# Shaping an antibody against a DUF3310 protein

The target is a DUF3310 domain-containing protein, or one domain of it: MSEDLVNHPPHYTNGKLETIDRIEDTLSPVEFQGYCKGNVLKYLSRAEYKGNPMTDYEKAQWYLNRMIKSLREA

The starting binder is an antibody Fv: VH: EVQLLESGGGLEQPGGSLRLSCVVSGFDFDDLIMNWVRQAPGKGLEWVAIINEGLGSIYHADSVKGRFTISRDDSKNTLFLQMNNLRAEDTAVYYCTTPPVGEGSLGKFFWGQGTLVTVSS VL: DIVMTQSPLSLPVSPGEPASISCRSTQSLLRKRHNLLDWYLQKPGQSPQLLIYLVSNRASGVPDRFSGSGSGTYFTLKISRVEAEDFGVYYCVQFTPFSMTFGQGTKLEIK

Predicted starting complex, target first:
Amino acid sequence: MSEDLVNHPPHYTNGKLETIDRIEDTLSPVEFQGYCKGNVLKYLSRAEYKGNPMTDYEKAQWYLNRMIKSLREA
Amino acid sequence: EVQLLESGGGLEQPGGSLRLSCVVSGFDFDDLIMNWVRQAPGKGLEWVAIINEGLGSIYHADSVKGRFTISRDDSKNTLFLQMNNLRAEDTAVYYCTTPPVGEGSLGKFFWGQGTLVTVSS
Amino acid sequence: DIVMTQSPLSLPVSPGEPASISCRSTQSLLRKRHNLLDWYLQKPGQSPQLLIYLVSNRASGVPDRFSGSGSGTYFTLKISRVEAEDFGVYYCVQFTPFSMTFGQGTKLEIK
């Protein structure tokens, strides 16, 4: 039996596939964690200079959660 | 409604220079991985350069390395391609294109309408 | 360096008939968990538009007559019944944070 028929096709996973999943697949865990950290710092640093600070805080939170998830799996 | 608008194309002679711009509206530019992709007349798509949204890592195709430079100005929501030492082979429609990164980015790739660069003596 | 080769390069089809396009890469497109292979359609006079992402996922607004499959080095796009708006050039594409790589294109045209 082919594993491709029973492997987790994208539409069956509980986690939605996003661009960040492609990025994670192409980086080592340490590289991906650095990528996430860089984005956290970016959104925190710009939040008070943009018209929607809460949106940037939520984006920073989203990247931090991805970084922590990667650290836990390491 | 996301819009990517390329400009700066035109006619140039070999050895000359052009600077292309791509202005983005309707989406947070800081969330975008930005690319230049070109299409010579009657030919397929060819990737030119990429600049990511995070640390600003830059990569160029071998065919343009050393001659073209991708850059971005996040304060102006603008992507640039500085094209130096132009060759006839650089004649193409140049598209800016993305995907967004971040929550809700699933299955999205935005493309501009392109700007024509013609290099001929 | 990955080269992606599409077959056929030209595919004449009558509306209502099925179509199948293949894409073969010189190296596996499977990274840790996902095959990084997308399909684009460029209709005449238009910019390319995403059709299928990560092998088999339809982009928003893409009808279910389009399906994608494959893994590793060999991928297929199928159209169960070609409609008038489906004619144009189809590209298989690998996107990474480092580059994009395109197949040569397959022109789907009226027989």

The site spans the target's K16–E18 loop, the mostly helical T19–L27 stretch, and further helical surface including Y35, K42, R46, K59 and W62. Binder residues are marked VH or VL, and unmarked residues are the target's. Numbering is sequential along each chain.

All structures and binding changes here are computed, not measured. Each variant is compared with its parent, the best design so far.

## 1. VH G102->P/L106->D

Problem: VH G102 grazes E18, W62 and Y63, while VH L106 lies against K16, L17 and E18. How do these swaps change affinity?

Solution: They are predicted to lower it. The proline hydrogen-bonds to I20 through its backbone, but the aspartate finds no steady partner and VH V101 loses T19 and I23. Either swap could be responsible.

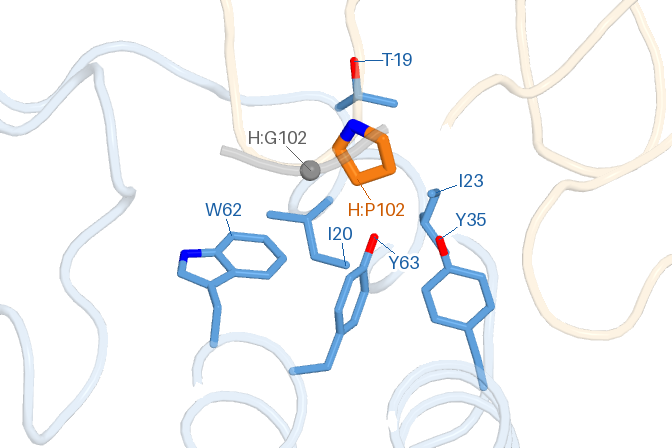
VH G102->P near I20 and I23, with the old residue gray, the new orange and the target blue. Each close-up shows one of several predicted models, with close polar atoms joined by dashes; the text goes by what most predictions agree on, which may be fewer bonds.

## 2. VH L106->F/VL D38->P

Problem: VH L106 covers the K16–E18 loop, and VL D38 salt-bridges R22. Do these swaps favour complex formation?

Solution: They strongly disfavour it in the prediction, leaving no reliable pose. Proline cannot keep the salt bridge, which may contribute.

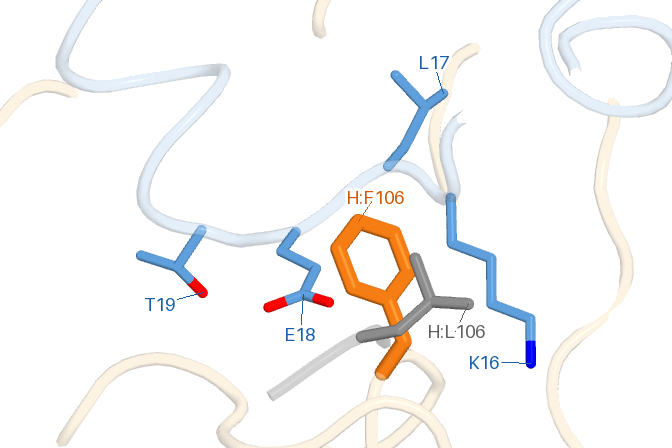
VH L106->F beside K16–T19, overlaid on the parent's pose.

## 3. VH G104->P

Problem: The backbone of VH G104 hydrogen-bonds to E18. Does proline disrupt association?

Solution: Yes, predicted association suffers. Proline only brushes E18, and VH E103 leaves W62. The loop may need glycine's backbone freedom.

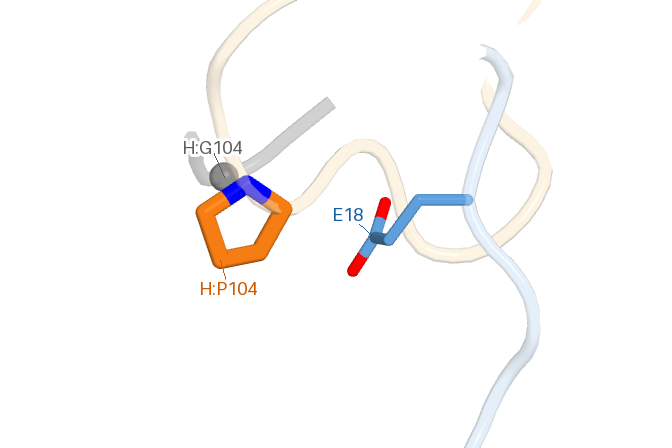
VH G104->P beside E18.

## 4. VL D38->F/L54->W

Problem: VL D38 pairs with R22, and VL L54 rests on L17 and R22. Do two aromatics weaken the interaction?

Solution: Yes, the computed interaction is far weaker. No dependable pose emerges, so lost charge pairing and crowding are only plausible explanations.

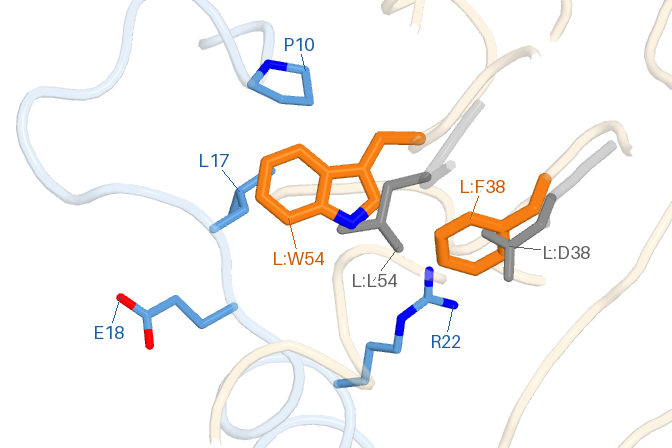
VL D38->F/L54->W near L17 and R22, overlaid on the parent's pose.

## 5. VH G102->E/VL F98->L

Problem: VH G102 skims E18, W62 and Y63, and VL F98 leans on L27. What do these swaps do to affinity?

Solution: Predicted affinity falls. Glutamate hardly engages E18 or W62, leucine loses L27, and VH D28 loses its bridge to K59. Neither swap is tested separately.

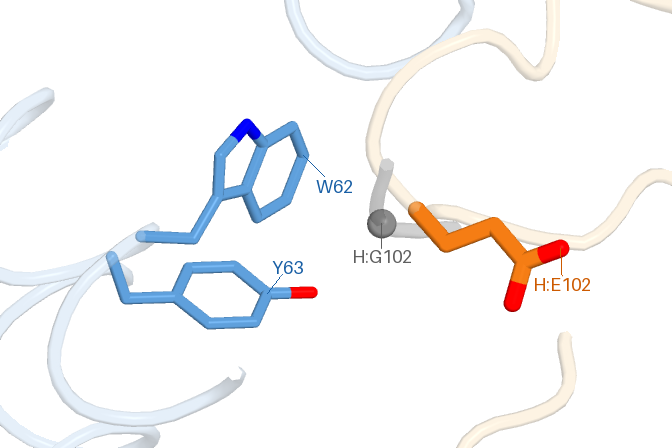
VH G102->E near W62 and Y63.

## 6. VH G102->M/VL F98->R

Problem: Again VH G102 makes little contact and VL F98 meets L27. Is complex formation favoured by methionine and arginine?

Solution: It is modelled as disfavoured. Methionine reaches K59, W62 and Y63, but VH E103 loses W62 and arginine has no lasting partner. New packing may simply displace old.

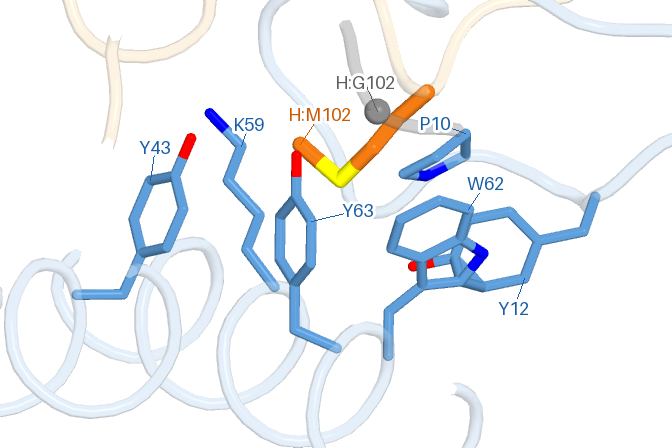
VH G102->M near K59, W62 and Y63.

## 7. VH G104->F

Problem: VH G104 holds E18 through its backbone. Does phenylalanine disrupt association?

Solution: Yes, disruption is predicted. The ring finds no stable contact, the pose shifts, and VH P100 and VH S105 lose hydrogen bonds to T19. Bulk probably distorts the loop.

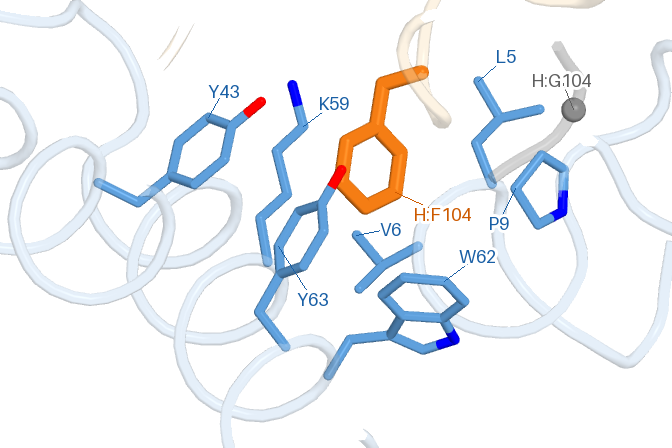
VH G104->F near Y43, W62 and Y63, with the parent overlaid on the new pose.

## 8. VH G104->T

Problem: Does the smaller threonine weaken the interaction when it replaces VH G104, the partner of E18?

Solution: Yes, the modelled interaction weakens. The E18 bond disappears and VH E103 leaves W62. Three dissimilar replacements suggest that glycine itself matters.

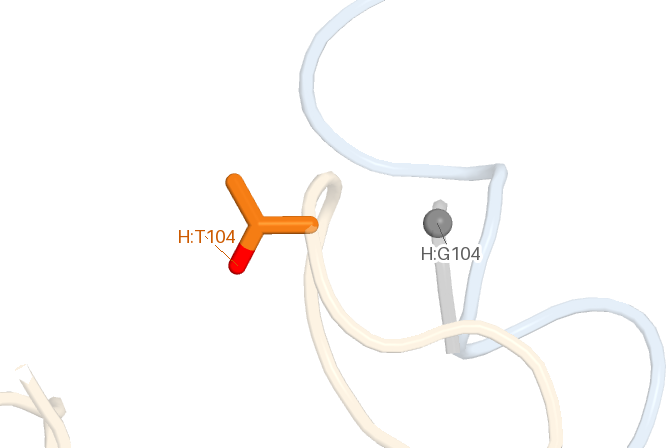
VH G104->T, with the parent overlaid on the new pose and no target residue close enough to draw.

## 9. VH D28->E/VL L36->I

Problem: VH D28 bridges R46 and K59 near the like-charged D56, and VL L36 touches R22. How do these swaps change affinity?

Solution: Expected affinity drops. Isoleucine keeps R22 and adds T26, but glutamate loses both bridges. Its extra length may be the cause, though the pair leaves this open.

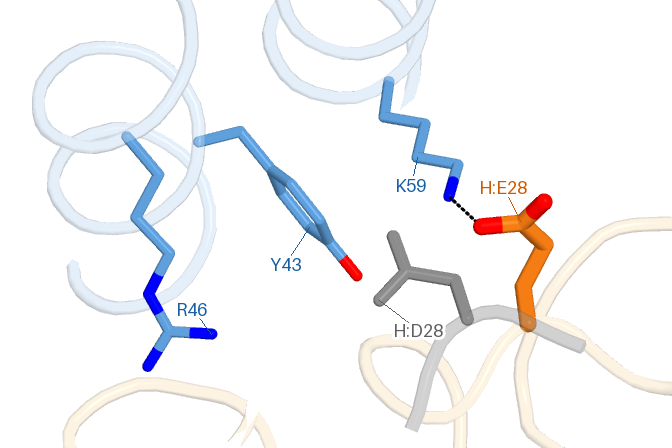
VH D28->E near Y43, R46 and K59.

## 10. VH I33->L/VL F98->P

Problem: VH I33 brushes T19 and I23, and VL F98 rests on L27. Is complex formation favoured or disfavoured?

Solution: It is predicted to be strongly disfavoured. Without a trustworthy pose, contacts cannot say why. Proline might distort CDR-L3.

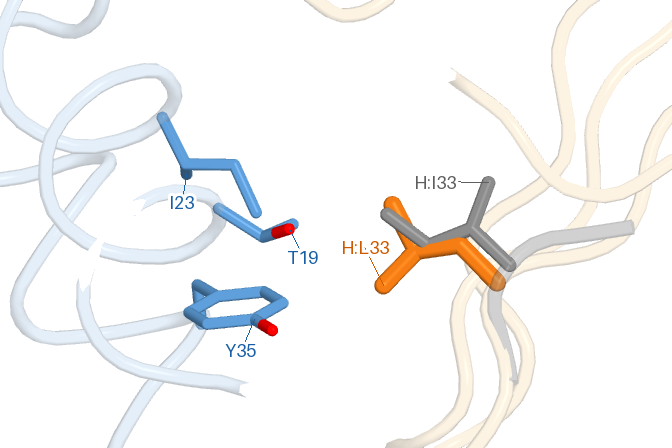
VH I33->L near T19, I23 and Y35.

## 11. VL L36->M

Problem: VL L36 sits against R22. Does methionine disrupt association?

Solution: No, predicted association is about the same. Methionine keeps R22 and adds D25, apparently doing leucine's job. The parent stays.

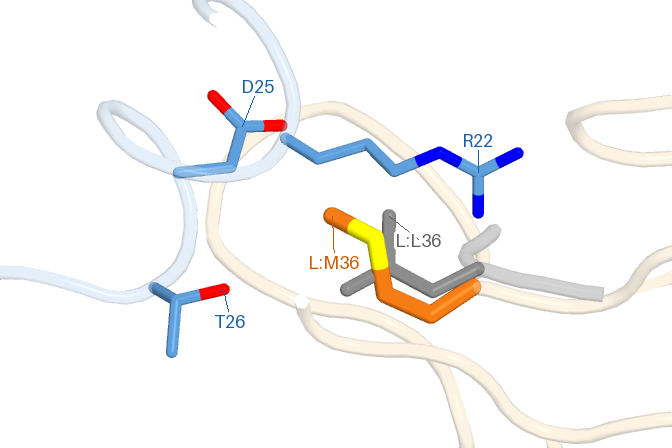
VL L36->M near R22, D25 and T26.

## 12. VL F98->K

Problem: VL F98 contacts L27. Does lysine weaken the interaction?

Solution: No, the computed interaction is essentially unaffected, and the parent stays. Lysine loses L27, so that contact seems dispensable. This casts suspicion on the VH G102 swaps in variants 5 and 6.

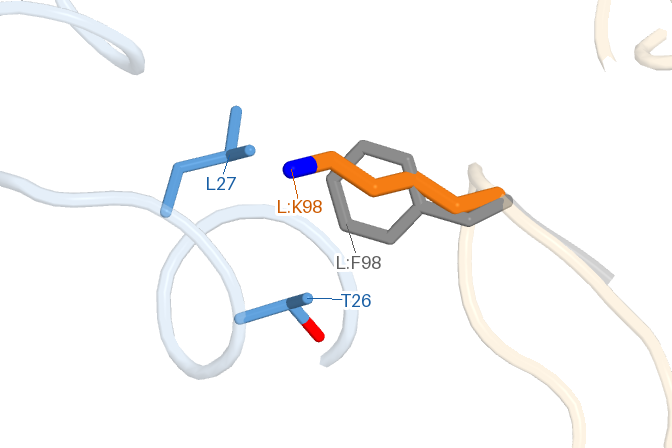
VL F98->K near T26 and L27.

## 13. VH L106->D

Problem: VH L106 lies along K16, L17 and E18. How does aspartate alone change affinity?

Solution: Predicted affinity rises, and this variant becomes the parent. Aspartate touches K16, VH S105 and VH G107 make backbone hydrogen bonds with T19, and VH E103 reaches H11. An acid may suit the nearby lysine and let the loop resettle. Proline now looks like the liability in variant 1.

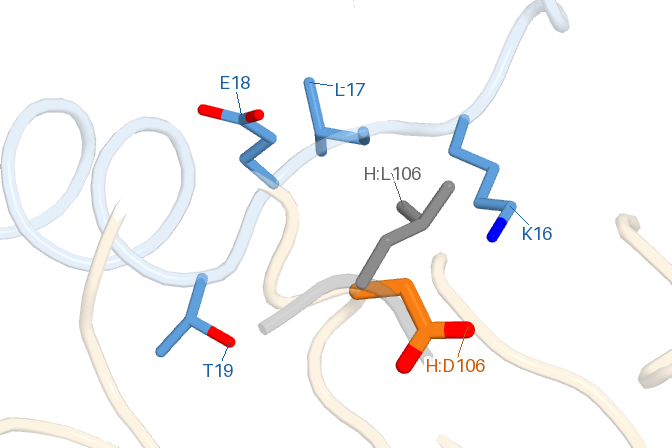
VH L106->D beside K16–T19.

## 14. VL L36->V

Problem: In the new parent, VL L36 only skims R22, D25 and T26. Does valine favour complex formation?

Solution: No, formation is modelled as disfavoured. Valine settles against D25 and T26, while VL K32 loses D25 and VH E103 loses H11. The contacts offer no clear explanation.

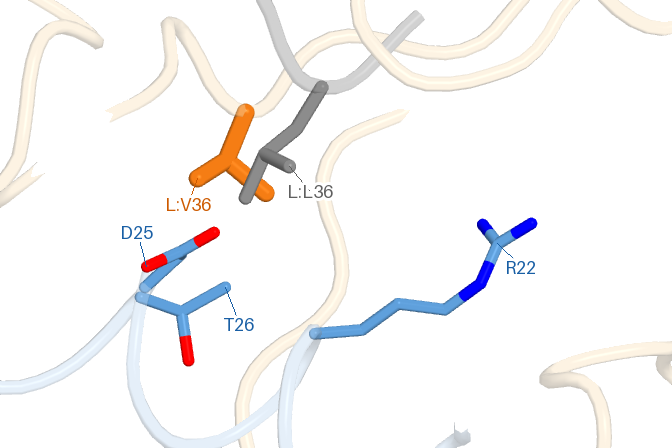
VL L36->V near R22, D25 and T26.

## 15. VH L55->I/S105->D

Problem: VH L55 rests on G38, and VH S105 bonds with T19, backbone to backbone. Do these swaps disrupt association?

Solution: Yes, predicted association is disrupted. Isoleucine scarcely reaches G38. Aspartate still bonds to T19 but sits beside E18, so repulsion may contribute.

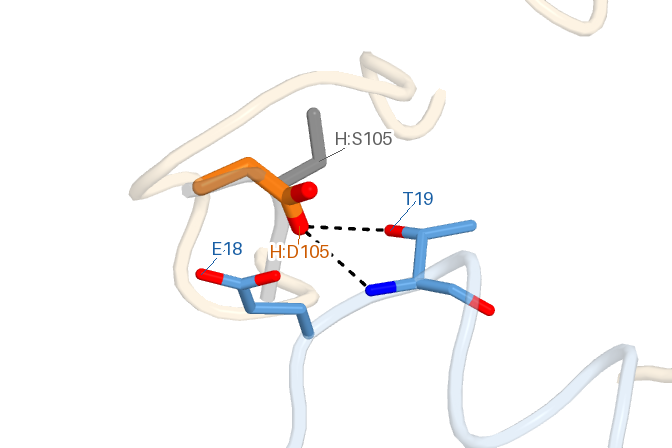
VH S105->D beside E18 and T19.

## 16. VH S105->A/G107->E

Problem: Both old residues hydrogen-bond to T19 through their backbones. Do these swaps weaken the interaction?

Solution: Yes, the modelled interaction weakens greatly. Both bonds vanish, and glutamate lies against L17 and E18. Lost anchoring and neighbouring acids are plausible causes.

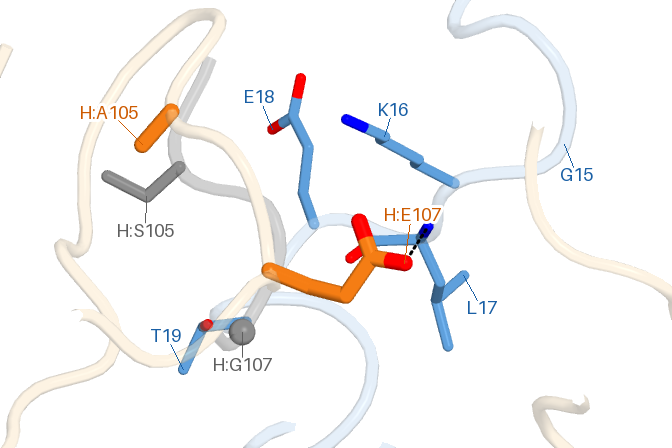
VH S105->A/G107->E near L17, E18 and T19.

## 17. VH F29->D

Problem: VH F29 has no regular target contact. How does aspartate change affinity?

Solution: Predicted affinity hardly moves, so the parent stays. Aspartate grazes Y43 and R46, while neighbouring VH acids trade partners, perhaps cancelling gains with losses.

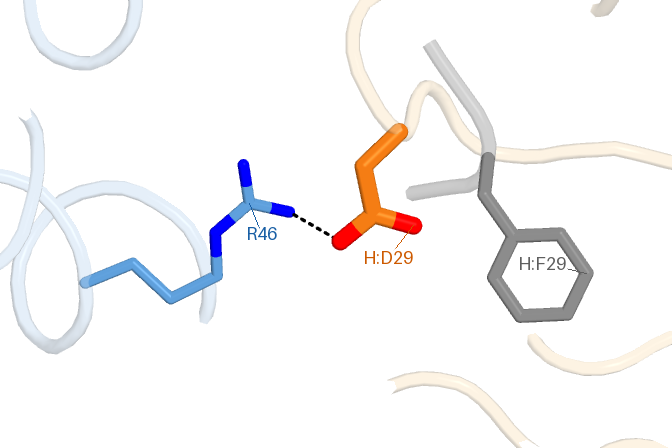
VH F29->D near R46.

## 18. VH G54->S/P99->I

Problem: VH G54 lightly touches N39 and K42, as VH P99 does T19. Is complex formation favoured or disfavoured?

Solution: It is predicted to be favoured, and both swaps are kept. Serine meets Y35 and hydrogen-bonds to N39 and K42, while isoleucine presses against T19. VH L55 gains Y35 as VH E53 releases Y35 and K42. Either swap could help by firming up a loose contact.

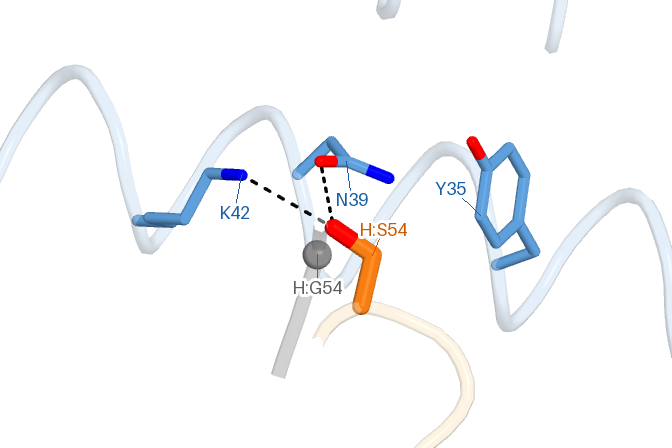
VH G54->S among Y35, N39 and K42.

## What the target wants

The best design carries VH G54->S/P99->I/L106->D: VH: EVQLLESGGGLEQPGGSLRLSCVVSGFDFDDLIMNWVRQAPGKGLEWVAIINESLGSIYHADSVKGRFTISRDDSKNTLFLQMNNLRAEDTAVYYCTTIPVGEGSDGKFFWGQGTLVTVSS VL: DIVMTQSPLSLPVSPGEPASISCRSTQSLLRKRHNLLDWYLQKPGQSPQLLIYLVSNRASGVPDRFSGSGSGTYFTLKISRVEAEDFGVYYCVQFTPFSMTFGQGTKLEIK

Its predicted binding is far better than the starting design's, with moderate confidence in the modelled interface.

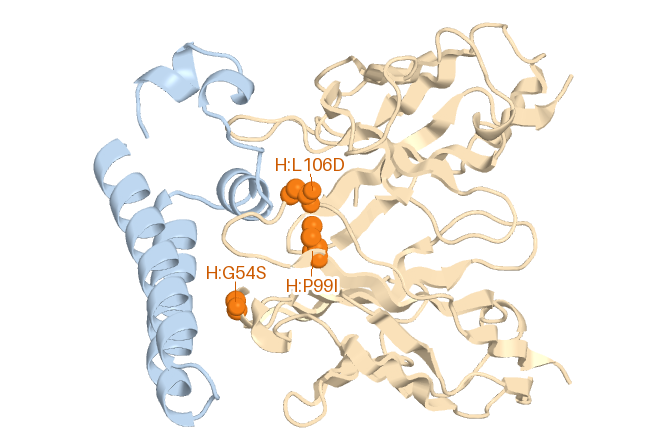
The final complex, with the target pale blue, the binder pale orange and changed side chains as orange spheres.

The predictions favour a CDR-H3 whose backbone follows E18 and T19. That means keeping glycine at VH 104, probably keeping VH G102, VH S105 and VH G107, and choosing aspartate over leucine at VH 106. This aspartate has no steady contact in the final model, so its benefit may lie in loop shape.

Around that loop, the favoured design matches charges: VH D28, VH D30 and VH D31 face R46 and K59, VL D38 pairs with R22, and VL R33 with E24. Hydrophobic VH V101 and VL L54 cover I23 and L17, respectively. A small hydrogen-bonding residue at VH 54 and a branched hydrophobe at VH 99 are favoured as a pair.

The models tolerate methionine at VL 36 and lysine at VL 98, but disfavour valine at VL 36. On the less certain evidence of paired swaps, they also argue against acids at VH 105 or VH 107 beside E18, lengthening VH D28, and giving up the salt bridge to R22.